# Mutating a nanobody against Csm2

The target is the bacterial CRISPR system Cms protein Csm2: MTGNALSLNKQANELGQYFAQGGERDRLSSSQIRNVLDKLQRMKSFDLTKLQLLRPLLAYAAGRHGGKVKELQKISDQAIQMVQNDQHFVNFKNFFEAIVAYHRYHGGK

The starting nanobody, numbered sequentially along its chain: QVQLVESGGGLVQAGGSLRLSCAASGFTGSPIIMAWYRQAPGKEREWVAAISEDDGSPKYADSVKGRFTISRDNAKNTVYLQMNSLKPEDTAVYYCYVYFQRTYWGQGTQVTVSA

Folding the sequences together gives this model.
């Protein structure tokens, strides 16, 4: 997560819109990723071990639910692999949480 | 330099068909998401269809299921939207949307369906 805050926010809004749209089977529901979101929200600072443990939780959610959860898993997994320091972690956490917030803003559940 | 170029729009009578293309260039890999959106005058832009990198599973808005088919040609980095049984309510500017490391939008191509 090496991008600047303005670019990351714009992308999160666009992804949130994308994830909020579609039929019941295709659109993302925040309940499908709640375990990952809860664990991420509790992280106060960069912890490489805890961050890497989010990757299998995302993969599990993607395998269980498919659809747009799988796409979010791929985007998030790539972003996690780019986190090398506290600033990258803050950027990732803000990005992931913003996607979820914009998803609800655009009418997702 | 990343570029998305849509083509295939035009005027068609209700019941007709069009095939939209979006040629993507400047990517150093395969996009995770390739999708089509549309925006009718006075309305918000809405998602129409998407296709993922990994399993190629197409996804559609309810309003177009059975009439539209999304596909991708990974060798050409091109996504297509085959639109059959077109209705006047399908009239809109159609936008290509791609995610690869960040989001990208095309310039749009006009589709007009006359009664």
């Amino acid at each position: 997560m090496t991008g600047n805050a303005l670019s990351l926010n714009k992308q999160a809004n666009e992804l949130g819109q994308y994830f909020a749209q579609g039929g019941e089977r295709d659109r993302l529901s925040s309940s499908q990723i709640r375990n990952v979101l809860d664990k991420l929200q509790r992280m106060k600072s960069f912890d490489l071990t805890k961050l890497q443990l989010l990757r299998p939780l995302l993969a599990y959610a993607a395998g269980r639910h498919g659809g747009k959860v799988k796409e979010l898993q791929k985007i998030s997994d790539q972003a996690i692999q780019m986190v090398q320091n506290d600033q990258h972690f803050v950027n990732f956490k803000n990005f992931f949480e913003a996607i979820v917030a914009y998803h609800r803003y655009h009418g997702g559940k | 330099q990343v570029q998305l170029v849509e083509s295939g729009g035009g005027l068609v009578q209700a019941g007709g068909s069009l095939r939209l293309s979006c040629a993507a260039s400047g990517f150093t890999g395969s996009p995770i998401i390739m999708a089509w959106y549309r925006q009718a005058p006075g309305k918000e832009r809405e998602w129409v269809a998407a296709i993922s990198e990994d399993d190629g599973s197409p996804k559609y808005a309810d309003s177009v299921k059975g009439r539209f088919t999304i596909s991708r040609d990974n060798a050409k980095n091109t996504v297509y939207l085959q639109m059959n049984s077109l209705k006047p309510e399908d009239t809109a500017v159609y936008y290509c949307y791609v995610y690869f490391q960040r989001t990208y939008w095309g310039q749009g191509t006009q589709v007009t369906v006359s009664a």

All structures and binding effects here are computed predictions, and experiments might show something different.

## Trial 1: F100->P

What does a proline do in the nanobody's CDR3 loop? With F100->P, predicted affinity falls. F100 has no lasting contact with the target, yet the proline variant cannot be placed reliably on Csm2, so the contacts do not explain the loss. The starting design remains the baseline.

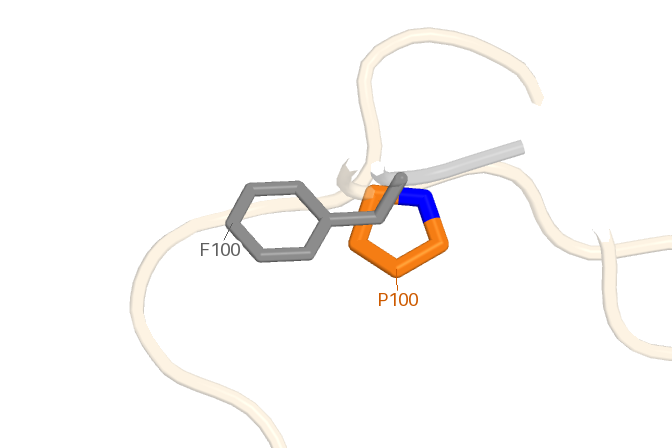
F100->P laid onto the baseline pose, with the old side chain gray, the new one orange and no target residue (otherwise blue) near enough to draw. Throughout, dashed lines are the polar contacts of just the one model drawn; the discussion ignores those that don't recur across predictions.

## Trial 2: Y97->W

How does a larger aromatic ring fare in CDR3? Y97->W comes out far ahead in the prediction. The tyrosine only grazes target E14 and L15, whereas tryptophan rests against both, reaches target Y18 and hydrogen bonds to E14. Its broad indole ring probably covers this helix better while offering an NH to the carboxylate. W97 joins the baseline.

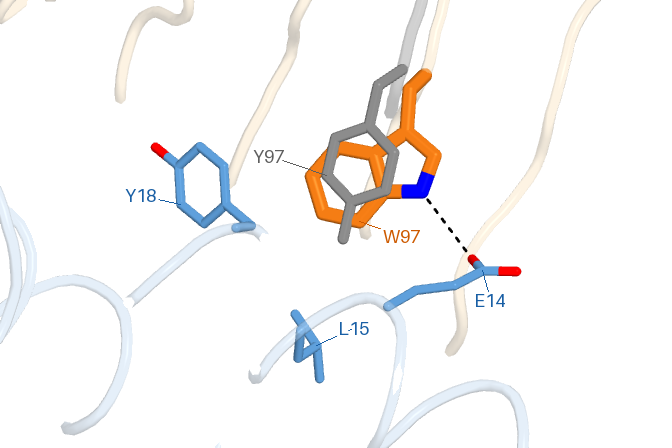
Y97->W with target E14, L15 and Y18.

## Trial 3: I33->Q

Can a polar side chain replace isoleucine in CDR1? I33->Q makes the modelled interaction much weaker. I33 sits against target Y18 and E71, and the glutamine variant has no dependable binding pose. An amide may be a poor substitute for a compact hydrocarbon beside that aromatic ring.

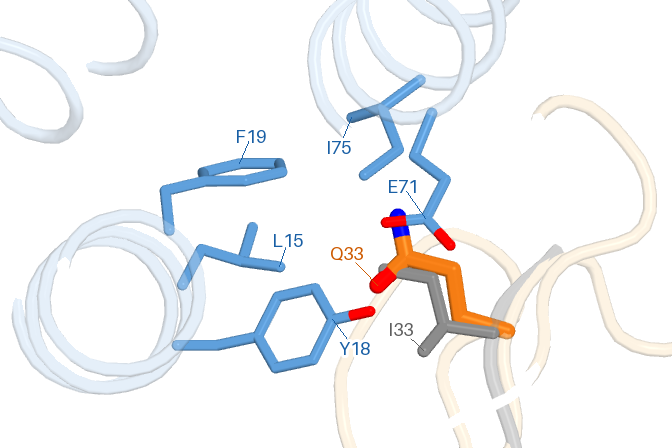
I33->Q laid onto the baseline pose, with target L15, Y18, F19, E71 and I75.

## Trial 4: K59->Y

What happens when a CDR2 lysine becomes aromatic? Predicted affinity rises with K59->Y. The lysine touches target K68 and forms a salt bridge with target E71. Tyrosine gives up that bridge but lies against target D26, G67 and K68, and hydrogen bonds to the G67 backbone. The wider contact seems to outweigh the lost charge pair, and Y59 is carried forward alongside W97.

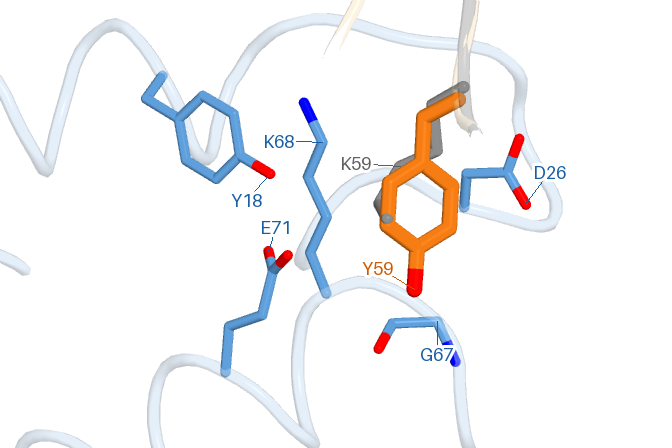
K59->Y with target Y18, D26, G67, K68 and E71.

## Trial 5: R102->L

Does swapping a CDR3 charge for a hydrophobic group matter? R102->L leaves predicted affinity about the same. Leucine settles against target Q11, which arginine only brushes, and binder T103 gains hydrogen bonds to that glutamine. These added contacts bring no clear benefit, so the baseline keeps R102.

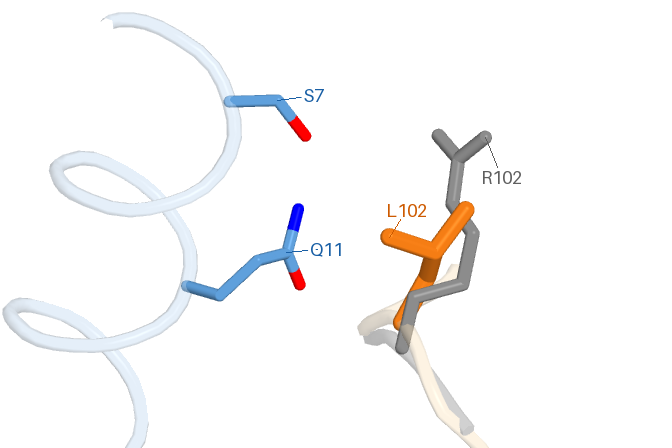
R102->L with target S7 and Q11.

## Trial 6: T103->Q

How about a longer polar residue next door in CDR3? T103->Q comes out far behind in the prediction. Like threonine, glutamine touches target Q11 and E14 and hydrogen bonds to E14.

The differences lie elsewhere. Binder W97 loses its packing and hydrogen bond with E14, and binder E53 loses its salt bridge to target K74, although binder Q101 gains a backbone hydrogen bond to target Q78. The longer side chain may disturb how W97 meets E14.

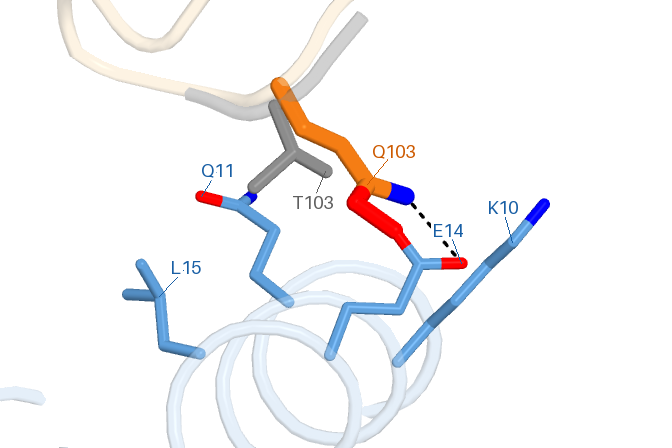
T103->Q with target K10, Q11, E14 and L15.

## Trial 7: I32->L

Are isoleucine and leucine interchangeable in CDR1? The modelled interaction gets weaker with I32->L. Leucine keeps the contacts with target K74 and I75 and adds E71. Binder S52 also gains a hydrogen bond to E71, and binder D54 meets target K70.

However, binder W47 leaves target Y18, and the salt bridges from binder E53 and D55 to target K74 and K70 disappear. The different branching may shift the surrounding interface at a net cost.

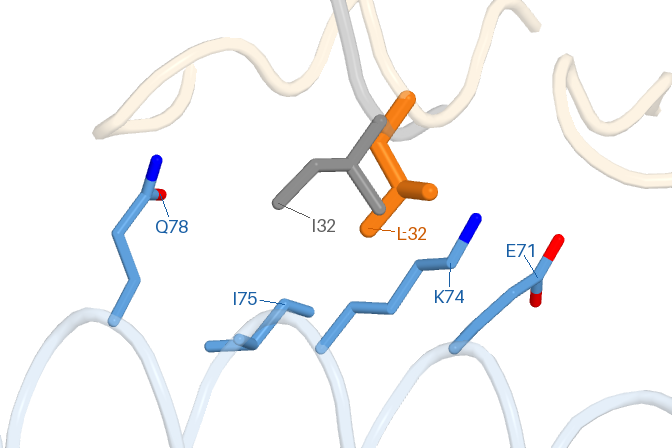
I32->L with target E71, K74, I75 and Q78.

## Trial 8: W97->H

Can a smaller nitrogen-bearing ring do the job of the CDR3 tryptophan? Predicted affinity falls sharply with W97->H. Histidine sustains none of tryptophan's contacts with target E14, L15 and Y18. Binder T103 also stops packing against E14, and binder D55 loses its salt bridge to target K70. Histidine can donate a hydrogen bond, but probably lacks the reach and surface needed here.

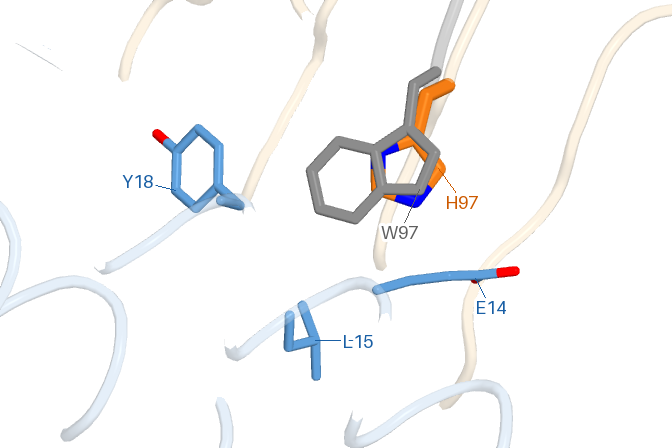
W97->H with target E14, L15 and Y18.

## Trial 9: W97->L

What about a purely hydrophobic side chain at the same position? W97->L ends up far behind the baseline in the prediction. Leucine holds no stable contact where tryptophan spans target E14, L15 and Y18. Binder D54 and T103 pick up contacts with target K70 and L15 respectively, while binder D55 loses its salt bridge. Taken with tyrosine and histidine, this suggests that the site favors the indole's combination of size, shape and hydrogen bonding.

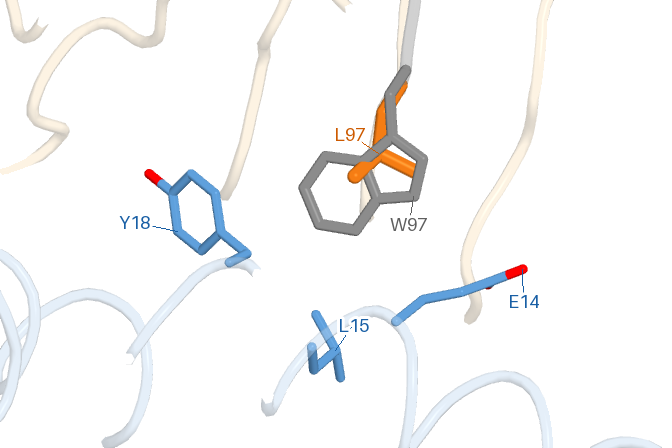
W97->L with target E14, L15 and Y18.

## Trial 10: D55->Y

What follows from replacing a CDR2 acid with tyrosine? D55->Y comes out roughly level in the prediction. The aspartate's salt bridge to target K70 goes, tyrosine finds no steady partner, and binder W47 loses touch with target Y18. That bridge therefore appears dispensable, but with nothing gained, D55 stays.

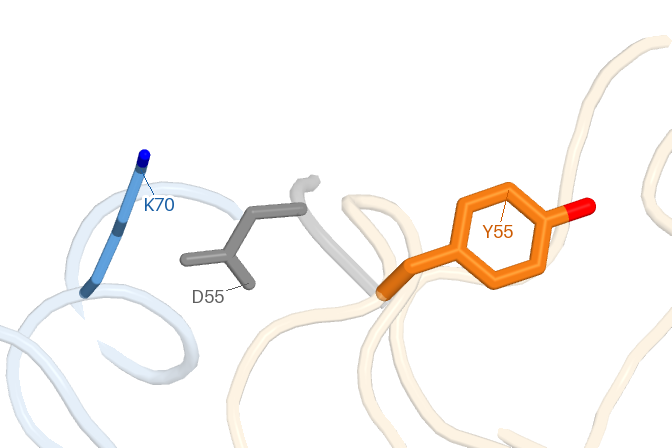
D55->Y with target K70.

## Trial 11: I33->T

Does threonine, branched like isoleucine, suit this CDR1 position? I33->T brings a large fall in predicted affinity. Threonine still touches target Y18 and replaces packing against target E71 with a hydrogen bond. Since glutamine also fares badly here, nonpolar surface seems to be worth more than a polar partner for E71.

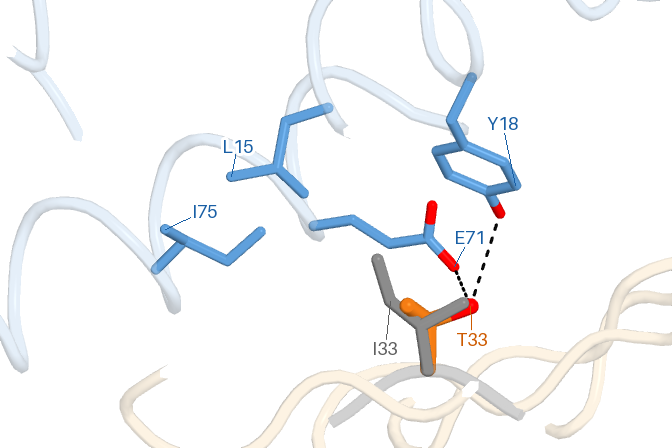
I33->T with target L15, Y18, E71 and I75.

## Trial 12: Y59->P

How does proline compare with the CDR2 tyrosine? Y59->P weakens the modelled interaction. Proline keeps the contact with target D26 but loses G67 and K68, including the hydrogen bond to the G67 backbone. Binder W47 also parts from target Y18, and binder D55 loses its bridge to target K70. Proline has no hydrogen bond donor and is probably too short to span this patch.

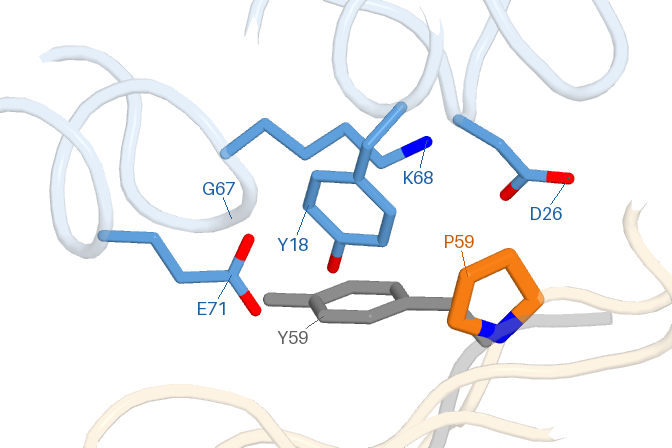
Y59->P with target Y18, D26, G67, K68 and E71.

## Trial 13: S52->Y

What if a small CDR2 residue becomes a large one? S52->Y puts the design far behind in the prediction. Serine lies against target E71, while the tyrosine variant yields no trustworthy pose. Crowding against the target helix is a plausible cause, though there are no reliable new contacts to check it against.

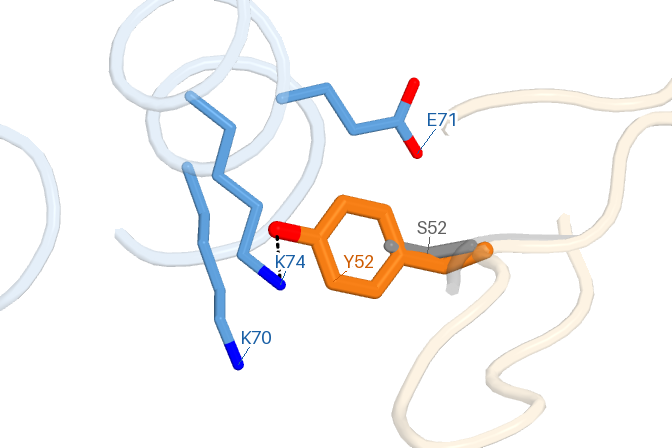
S52->Y laid onto the baseline pose, with target K70, E71 and K74.

## Trial 14: T103->H

Can a ring stand in for the CDR3 threonine? The modelled interaction gets much weaker with T103->H. Histidine retains the contacts with target Q11 and E14, including the E14 hydrogen bond, and adds target K10. As with glutamine, though, binder W97 no longer packs against E14. Both results suggest that extra bulk here comes at the tryptophan's expense.

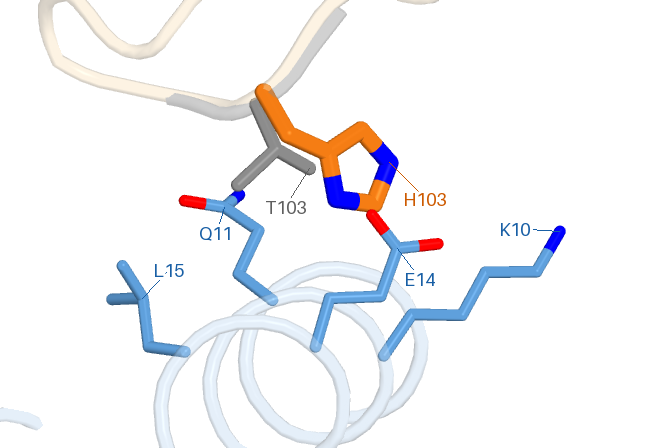
T103->H with target K10, Q11, E14 and L15.

## Trial 15: F100->P

What does the CDR3 mutation from the first trial do on the current baseline? Predicted affinity rises with F100->P. Where phenylalanine has no lasting target contact, the proline's backbone hydrogen bonds to target Q78. Binder R102 gains a hydrogen bond to target S7, and binder T103 a backbone hydrogen bond to target Q11.

Proline restricts the backbone, and may favor a loop shape that helps only in the right surroundings. This baseline differs from the start by W97 and Y59, and either or both could account for the reversal. P100 is kept.

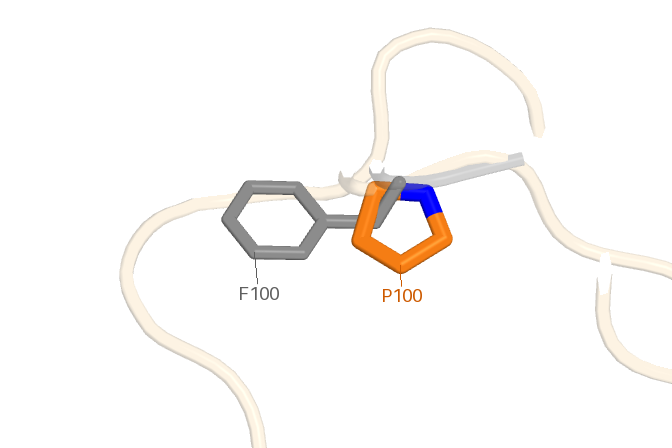
F100->P, with no target residue near enough to draw.

## Trial 16: Y99->V

Will a compact hydrophobic residue serve in place of a CDR3 tyrosine? Y99->V makes predicted affinity fall steeply. Y99 lies against target L15 and I75, and the valine variant cannot be positioned with confidence. Valine is probably too short to reach both, and the baseline keeps Y99.

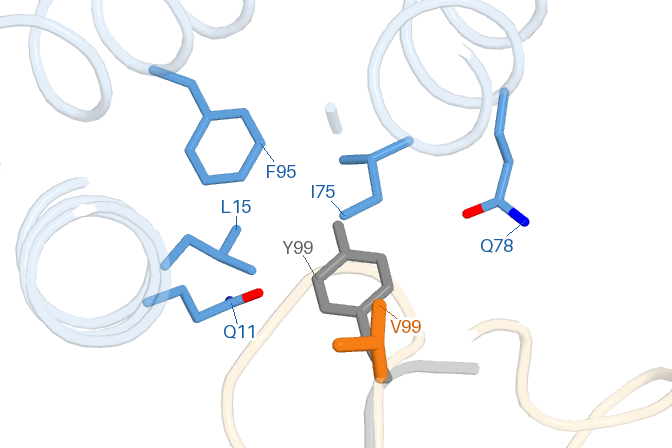
Y99->V laid onto the baseline pose, with target Q11, L15, I75, Q78 and F95.

## The design with Y97->W, K59->Y and F100->P

The best design carries these three mutations. It comes out far ahead of the start in the prediction, with a confidently modelled interface.

Its sequence is: QVQLVESGGGLVQAGGSLRLSCAASGFTGSPIIMAWYRQAPGKEREWVAAISEDDGSPYYADSVKGRFTISRDNAKNTVYLQMNSLKPEDTAVYYCWVYPQRTYWGQGTQVTVSA

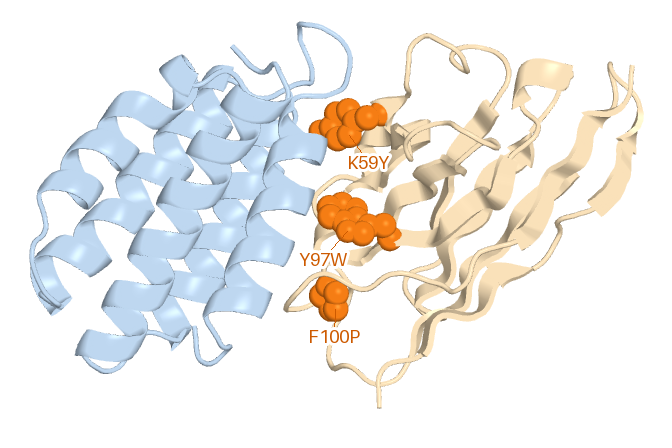
The whole final complex, with Csm2 pale blue, the nanobody pale orange and the side chains changed from the start as orange spheres.

## What Csm2 wants from a binder

The predictions favor large aromatic side chains over the target's E14, L15 and Y18. Binder W97 touches all three and outperforms tyrosine, histidine and leucine, while binder Y99 links target L15 to I75. In the binder's framework, W47 covers target Y18, Q21 and G22, and W105 joins W97 and T103 in hydrogen bonding to target E14.

Elsewhere on the binder, they favor isoleucines at 32 and 33, small residues at 52 and 103, and a tyrosine at 59 that reaches the backbone of target G67. Proline at 100 helps with W97 and Y59 present, but hurts in the starting design. Binder D54 and D55 pair with target K74 and K70, although replacing D55 with tyrosine changes little, as does replacing binder R102 with leucine.

The predictions argue against shrinking the binder's aromatics at 59, 97 and 99, making 33 polar, or adding bulk at 52 and 103. They also favor judging any new contact by what happens around it, especially whether binder W97 stays seated against target E14.